The target was a TF-B3 domain-containing protein from Erythranthe guttata, shown here as a sequence that may be one domain of it: MQRAAELLARLEQEYNLPSFVKCMLPSNVSQGFWLHLPKKFCTVNLPNEDTPVVLVDELGREHTTSYLLGRNGLSAGWRAFSMKHKLLKGDLLIFLLTEPCKFKVIHFF
The binder was a helical miniprotein of 90 residues, which began as: MDLEELLNGISEEQKEKIRNMSLEEFIAFLEYLISQYKAYVKEADKESARELKKKFYRVLRTAIKIQLKANGSEESKRKIANAIYFLLNQ

Here is the predicted structure of the unmutated complex.
């Protein structure tokens, strides 16, 4: 308990990237290929305009997507990412904002 | 609960234990599992390491989903995301 609390506090201090977790829905990976992002996350962490967003996979490969402000989501480019990584309904993805408009993506298949 | 016990599937008893962890307990659990994973990978050949990664990631996916369903505030999600990123990249 005490060690766990200390670990968590250290992570908060040293590793506090803006981030969120998404479980893949059919609309993300087979029925439209649209990825909704948490609205509060977008308001705080992304530009207040439509903008390119880069997803970096675990092999360091970069994938450019289109962030659409009006829908708080990724549209163009997300389909390619999803197909390249063979994302399926139920897969878990962690997105960490490592640089402006650039996410590291960890995929738990 | 050791990584080896989880690699071929997580029992309902094990899932209940994960469900009942506080966020702090869960982060410590992740650290423990990732530490064991890294030790196994360090000693494994390339083929074995790939197979172990597949099994380990399934364990992580299941454990994270259980914990987020039980304790799924946005703050908890962010803390878990950062912990995993930090611990895997150490």
């Amino acid at each position: 308990m005490q060690r766990a609390a200390e670990l968590l506090a250290r992570l908060e201090q040293e590793y506090n990237l803006p981030s969120f977790v998404k479980c893949m829905l059919p609309s993300n990976v087979s029925q439209g290929f649209w990825l909704h992002l948490p609205k509060k996350f977008c308001t705080v962490n992304l530009p207040n305009e439509d903008t390119p967003v880069v997803l970096v996979d675990e092999l360091g490969r970069e994938h450019t997507t289109s962030y659409l402000l009006g829908r708080n989501g990724l549209s163009a480019g997300w389909r390619a990412f999803s197909m390249k990584h063979k994302l399926l309904k139920g897969d878990l993805l962690i997105f960490l904002l490592t640089e402006p408009c650039k996410f590291k993506v960890i995929h738990f298949f | 609960m050791d990584l080896e016990e989880l690699l071929n599937g997580i029992s309902e008893e094990q899932k209940e234990k994960i469900r009942n962890m506080s966020l702090e307990e869960f982060i410590a659990f992740l650290e423990y599992l990732i530490s064991q994973y890294k030790a196994y990978v360090k000693e494994a050949d390339k083929e074995s390491a790939r197979e172990l990664k597949k099994k380990f990631y399934r364990v992580l996916r299941t454990a994270i989903k259980i914990q987020l369903k039980a304790n799924g505030s946005e703050e908890s999600k962010r803390k878990i995301a950062n912990a995993i990123y930090f611990l895997l990249n150490q």

B3 domains are best known as DNA-binding modules of plant transcription factors. The binder approached a surface built from the target's N-terminal helix (Ala4, Leu7, Leu8, Leu11, Glu12), the loop after it (Tyr15, Asn16, Leu17) and neighboring strands that carried Val21, Leu92, Ile94, Leu96, Ile106 and Phe108. Much of this surface was greasy, with charged and polar groups along its edges. Three binder helices covered it. The third lay near the target's helix, the fourth ran past Phe108 and Phe109, and the fifth crossed the loop and the strands between. Structures and effects alike were computed from models of the interface, and none was measured by experiment.

Each candidate below carried one or more mutations and was compared with the reference, the best design up to that point. The starting design was the first reference.

The first candidate carried Leu60→Met, in the fourth helix. Leu60 packed against the target's Phe108. The mutation was predicted to strengthen binding, and the candidate became the new reference. Met60 kept the contact with Phe108, and binder Ile27 now also reached the target's Leu8. Both side chains are hydrophobic, so the contacts only partly explain the gain.

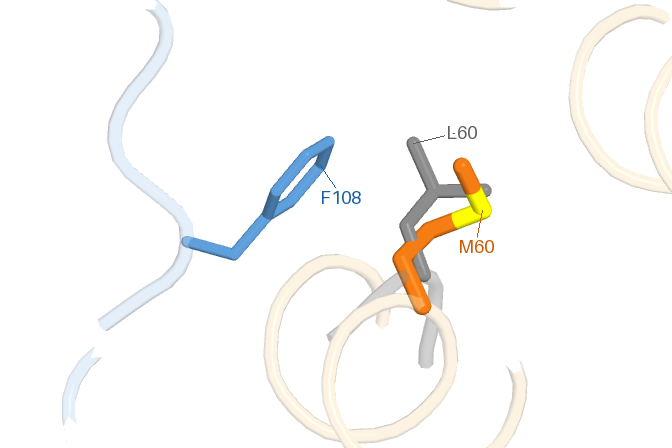
Leu60→Met beside the target's Phe108, with the old side chain in gray, the new one in orange and the target's residue in blue. Here and below, any dashes link polar atoms that lie close in one sampled model; a bond that most other predictions lack is treated as absent in the text.

Next came Tyr57→Arg, on the same helix. Tyr57 hydrogen-bonded to the target's Glu58 and lay against His107, Phe108 and Phe109. The candidate underperformed the reference in silico and was set aside. Arg57 formed a salt bridge with Glu58 and a hydrogen bond to the backbone of His107, while still touching both phenylalanines. Those polar gains apparently did not repay the loss of an aromatic ring in an aromatic neighborhood.

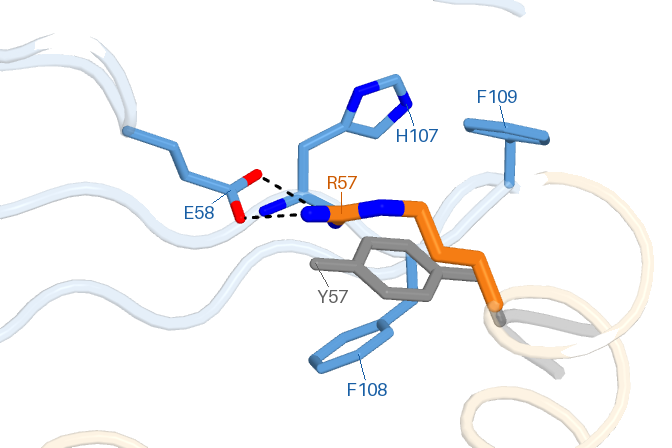
Tyr57→Arg, with the target's Glu58, His107, Phe108 and Phe109.

Lys54→Arg was tried one turn earlier in that helix, where Lys54 rested against the target's Phe109. Predicted affinity was essentially unchanged, so the reference stayed as it was. Arg54 made the same contact and carried the same positive charge, which probably accounts for the neutral result.

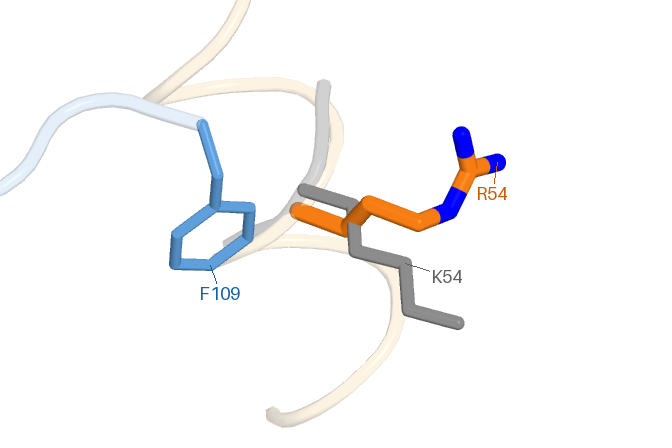
Lys54→Arg beside the target's Phe109.

Ala28→Leu enlarged a small residue in the third helix. Ala28 sat near the target's N-terminal helix but had no steady contact with it. This candidate was expected to be a weaker binder than the reference, which was retained. Leu28 did gain a contact, with the target's Ala4, so the listed contacts do not explain the loss.

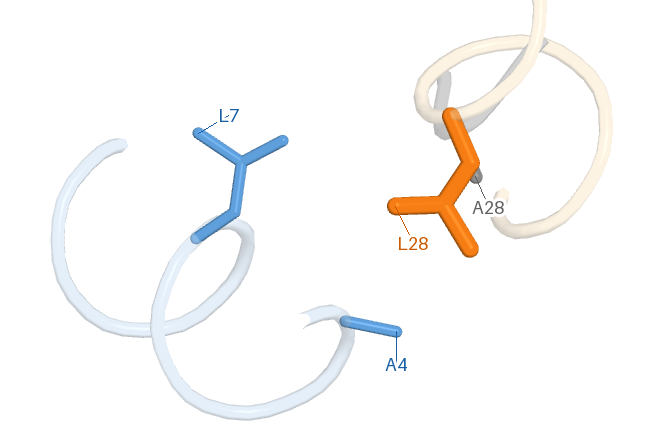
Ala28→Leu, with the target's Ala4 and Leu7.

Glu31→Leu, one turn further along, replaced a charged side chain with a hydrophobic one. Glu31 packed against the target's Leu7. Predicted affinity was much lower, and the reference did not change. Leu31 held no steady contact of its own. Binder Leu87 moved onto Leu7 instead, while Tyr85 lost Tyr15 and Thr98 and Phe86 lost Arg10. The damage may therefore have come partly from these shifts in the fifth helix.

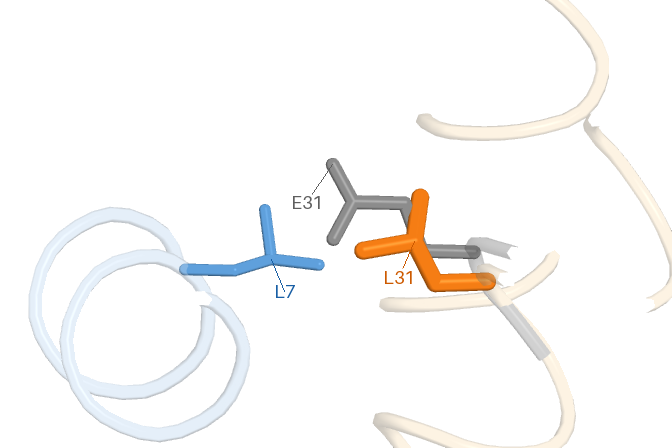
Glu31→Leu beside the target's Leu7.

Tyr85→Ile was made in the fifth helix. Tyr85 touched a broad patch of the target: Tyr15, Leu17, Leu96, Thr98, Lys104 and Ile106. The mutation was predicted to impair binding severely, and the reference was kept. The model could not place Ile85 reliably, so its new contacts are unknown. Isoleucine is hydrophobic but smaller and not aromatic, and it probably could not cover the same patch.

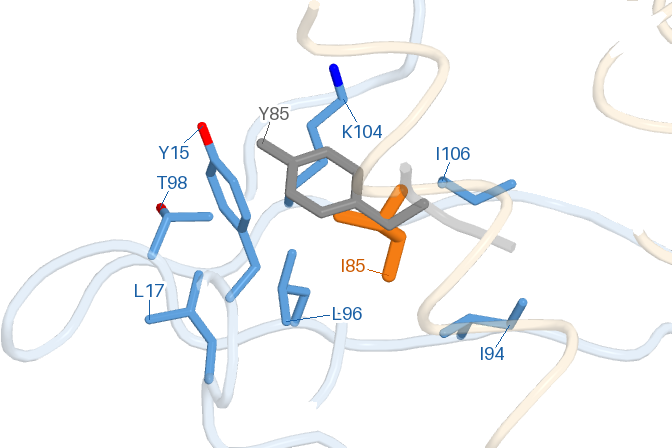
Tyr85→Ile, with the target's Tyr15, Leu17, Ile94, Leu96, Thr98, Lys104 and Ile106.

Arg61→Glu reversed a charge in the fourth helix. Arg61 formed a salt bridge with the target's Asp91 and packed against Leu92 and Phe108. The candidate fell far short of the reference in silico and was not carried forward. Glu61 still touched Leu92 and Phe108, but its negative charge now sat close to that of Asp91. Repulsion between like charges is the likely reason.

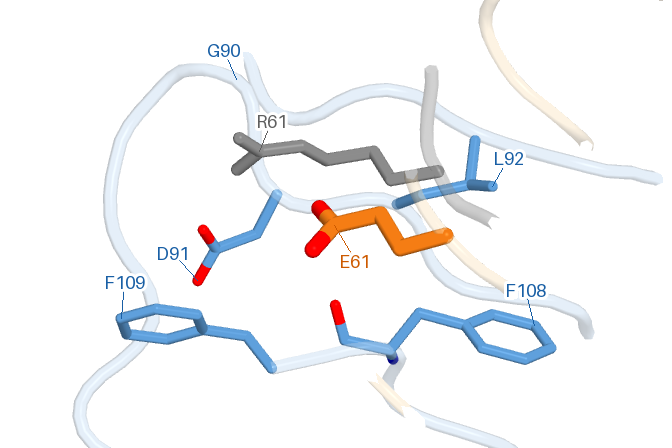
Arg61→Glu, with the target's Gly90, Asp91, Leu92, Phe108 and Phe109.

The following candidate combined four mutations: Ile27→Val, Lys55→Arg, Tyr57→Arg and Ser76→Asn. Ile27 packed against the target's Leu8, and Tyr57 had the contacts already described; Lys55 and Ser76 had none that were steady. Together the mutations were predicted to weaken binding greatly, and the reference stood. Val27 touched Leu7 rather than Leu8, Arg57 repeated its earlier polar contacts, and positions 55 and 76 still made no steady contact. Tyr57→Arg had been unfavorable alone, though less so, and the rest of the loss cannot be assigned to any one partner.

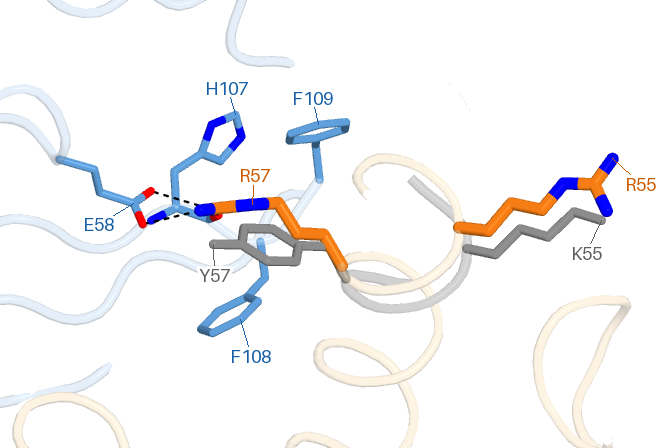
Tyr57→Arg and Lys55→Arg, with the target's Glu58, His107, Phe108 and Phe109.

Ile27→Tyr was then tested by itself, at the third-helix position where Ile27 packed against the target's Leu8. It was expected to be a far weaker binder, and the reference remained in place. No reliable position could be modelled for Tyr27. Its larger, more polar side chain may simply have suited this greasy spot poorly.

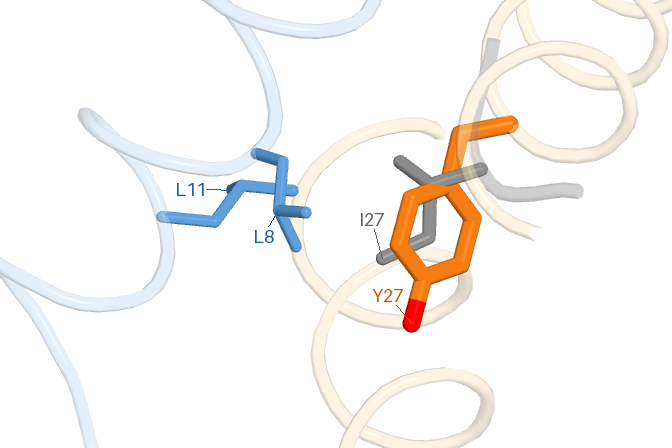
Ile27→Tyr, with the target's Leu8 and Leu11.

Lys77→Gln exchanged a charged side chain for a neutral polar one at the start of the fifth helix. Lys77 had no steady contact with the target. The candidate outperformed the reference in silico and replaced it. Gln77 packed against the target's Val21 and hydrogen-bonded to its backbone, while binder Ala81 gained a contact with Leu96. The new polar contact at a previously idle position probably contributed.

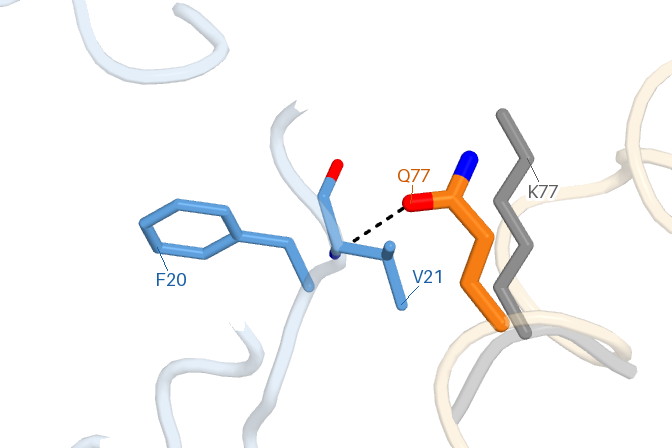
Lys77→Gln, with the target's Phe20 and Val21.

Arg78→Ile altered the neighboring residue. Arg78 formed a salt bridge with the target's Glu12 and a hydrogen bond to Asn16. The mutation was predicted to weaken binding, so the reference was left unchanged. Ile78 made only marginal contact with Asn16, Leu17 and Ser19. A hydrophobic side chain could replace neither the salt bridge nor the hydrogen bond, which likely explains the drop.

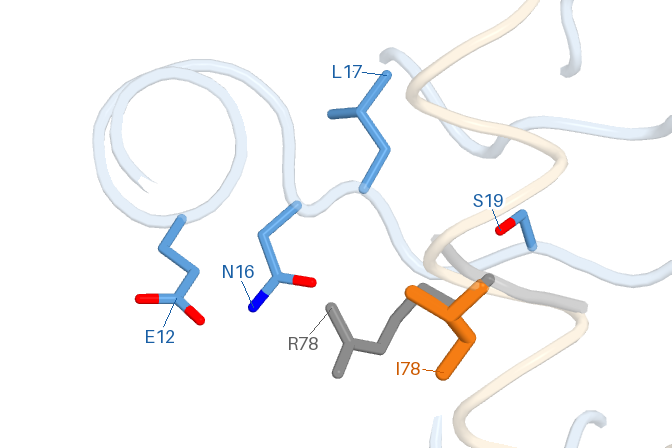
Arg78→Ile, with the target's Glu12, Asn16, Leu17 and Ser19.

Leu68→Phe introduced an aromatic ring near the end of the fourth helix, where Leu68 packed against the target's Val21. Predicted affinity was far lower, and the mutation was dropped. Phe68 still lay against Val21, but binder Gln77 lost both its packing and its hydrogen bond there, and Arg61 lost Leu92. The bulkier ring may have crowded out Gln77.

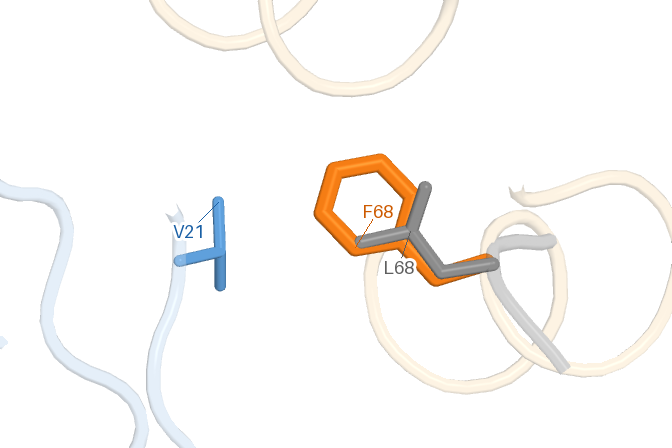
Leu68→Phe beside the target's Val21.

Tyr85→Phe removed only a hydroxyl group. In the reference, Tyr85 contacted the target's Tyr15, Leu17, Leu96, Thr98, Lys104 and Ile106. The two designs were predicted to bind about equally well, and the reference kept its tyrosine. Phe85 held on to Leu17, Leu96, Lys104 and Ile106 but not Tyr15 or Thr98. The aromatic ring, present in both, seems to matter more here than the hydroxyl.

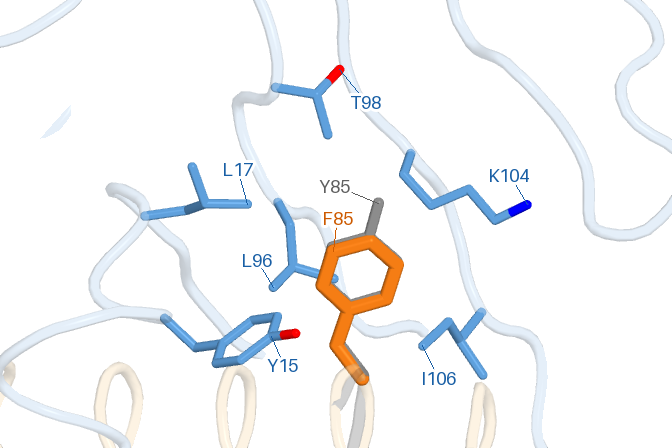
Tyr85→Phe, with the target's Tyr15, Leu17, Leu96, Thr98, Lys104 and Ile106.

Asn82→Asp swapped a neutral amide for a negative charge of similar size. Asn82 packed against the target's Tyr15, Asn16 and Leu17, and hydrogen-bonded to Ser19 and to the backbone of Leu17. The candidate was expected to bind much more weakly, and the reference held. Asp82 could not be placed with confidence. The added charge, or the loss of the amide, is a plausible cause.

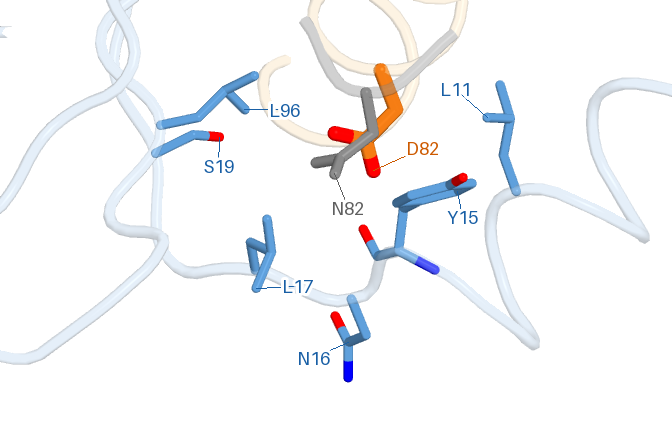
Asn82→Asp, with the target's Leu11, Tyr15, Asn16, Leu17, Ser19 and Leu96.

Another combination brought together Ala28→Leu, Arg61→Gly, Ile84→Val and Leu87→Phe. Ala28 barely reached the target's Ala4; Arg61 packed against Asp91, Leu92 and Phe108; Ile84 packed against Ile94 and Phe108; Leu87 had no steady contact. The set was predicted to improve binding and became the reference. Leu28 packed against Ala4, Phe87 found Leu11, and Val84 kept both of its partners, whereas Gly61 hardly touched Leu92 and Phe108. The new hydrophobic contacts may have outweighed those lost, but the gain belongs to the set. Ala28→Leu had been unfavorable alone in an earlier reference.

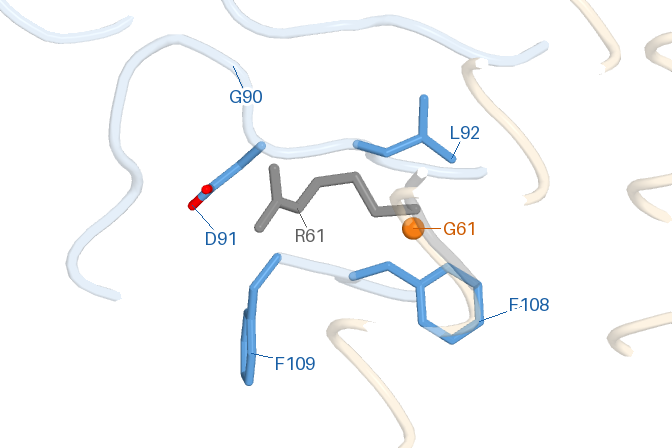
Arg61→Gly, with the target's Gly90, Asp91, Leu92, Phe108 and Phe109.

Four mutations were also joined in the next candidate: Tyr57→Phe, Glu74→Asp, Arg78→Gln and Asn82→Asp. Tyr57 hydrogen-bonded to the target's Glu58 and packed against Phe108 and Phe109, Glu74 lay against Lys40, and Arg78 and Asn82 had the contacts given above. The candidate underperformed in silico and was not adopted. Phe57 lost the hydrogen bond, Asp74 scarcely reached Lys40, Gln78 lost the salt bridge with Glu12, and Asp82 lost Ser19. Gln78 and Asp82 did both hydrogen-bond to the backbone of Leu17. Fewer polar partners probably contributed, but no single mutation can be blamed.

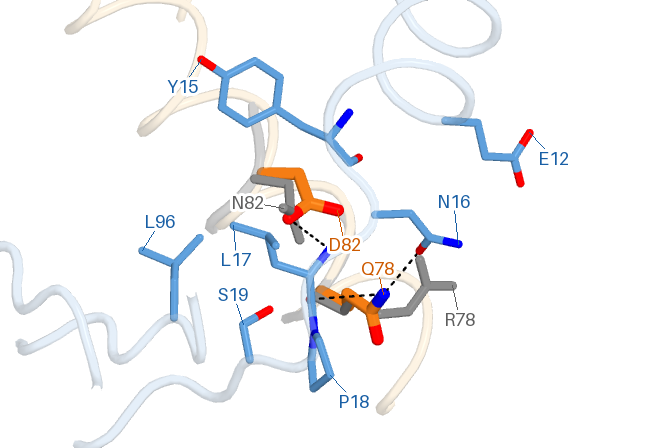
Asn82→Asp and Arg78→Gln, with the target's Glu12, Tyr15, Asn16, Leu17, Pro18, Ser19 and Leu96.

Asn82→His tested a larger ring at the position where Asn82 bonded to the target's Ser19 and the backbone of Leu17. Binding was predicted to be severely impaired, and the reference stayed. His82 packed against Tyr15 and hydrogen-bonded to its backbone, but the contacts with Asn16, Leu17 and Ser19 were gone. The imidazole evidently did not stand in for the compact amide.

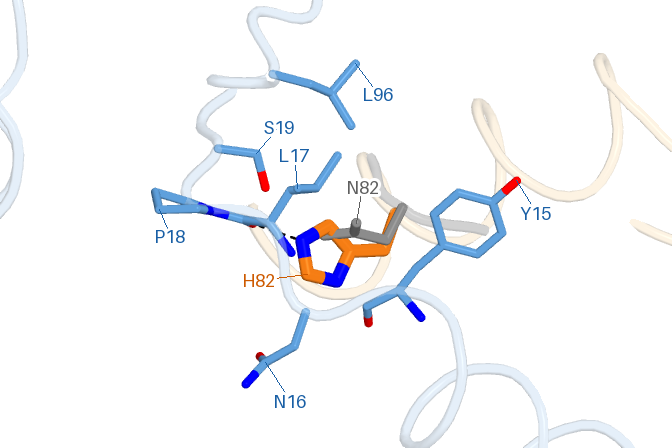
Asn82→His, with the target's Tyr15, Asn16, Leu17, Pro18, Ser19 and Leu96.

Ala39→Glu placed a charge at the far end of the third helix, where Ala39 touched nothing on the target. Predicted affinity barely moved, and the reference was unaltered. Glu39 made no steady contact either, consistent with a position outside the interface.

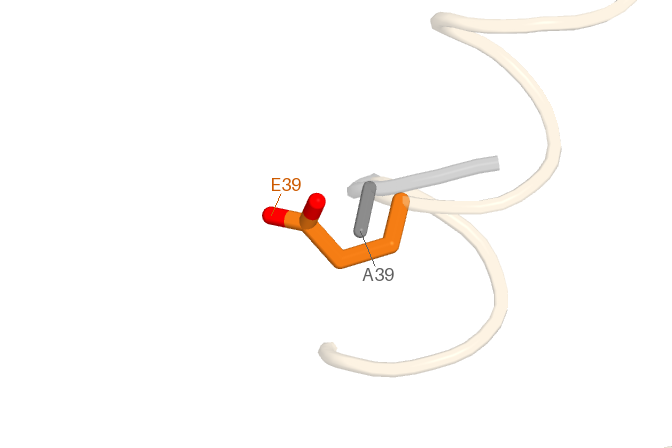
Ala39→Glu, with no target residue close enough to be drawn.

Gln14→Arg changed a second-helix residue that likewise had no steady contact with the target. The candidate was predicted to perform on a par with the reference, which was not replaced. Arg14 remained out of contact. Binder Lys53 formed a salt bridge with the target's Glu58 in this model, without a visible benefit.

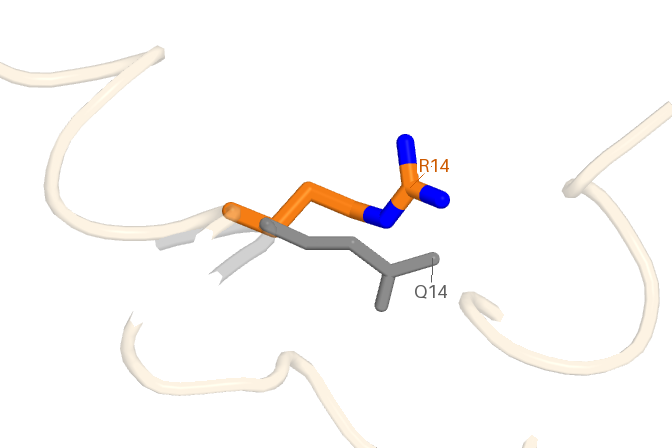
Gln14→Arg, with no target residue close enough to be drawn.

The best design was therefore the reference that came out of the Ala28, Arg61, Ile84 and Leu87 combination. It also carried Leu60→Met and Lys77→Gln, and it was predicted to bind far more strongly than the starting design. Its sequence was: MDLEELLNGISEEQKEKIRNMSLEEFILFLEYLISQYKAYVKEADKESARELKKKFYRVMGTAIKIQLKANGSEESQRKIANAVYFFLNQ

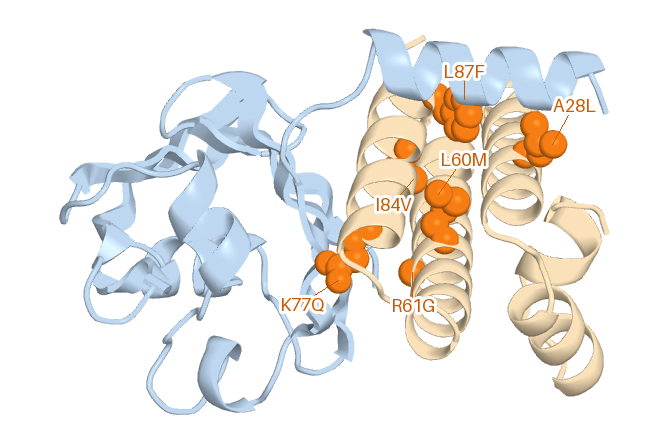
The whole final complex, with the target in pale blue, the binder in pale orange and the side chains that differ from the start as orange spheres.

Overall, the predictions favored a binder that laid hydrophobic side chains over the target's greasy helix and strands and matched the polar loop precisely. Position 85 called for an aromatic ring over Leu17, Leu96 and Ile106; tyrosine and phenylalanine served about equally, and isoleucine did not. Position 82 called for asparagine, whose amide met Leu17 and Ser19. Aspartate and histidine each failed there in the models. Beside it, arginine at 78 suited Glu12 and Asn16, and glutamine at 77 suited the backbone of Val21.

On the fourth helix, the predictions favored methionine at 60 against Phe108, leucine rather than phenylalanine at 68 against Val21, and tyrosine rather than arginine at 57 near Glu58 and the phenylalanines. On the third, isoleucine at 27 was preferred to tyrosine, and glutamate at 31 to leucine. A negative charge at 61, near Asp91, was best avoided. Glycine was accepted there, though only as part of a set.

Some points remain open. Leucine at 28 was unfavorable alone and acceptable in company, and the separate effects of valine at 84 and phenylalanine at 87 were never isolated. Positions 14 and 39, away from the target, appeared free to vary, and 54 accepted either lysine or arginine. The broader lesson is that a new contact did not guarantee a better prediction: what a mutation displaced mattered as much as what it added.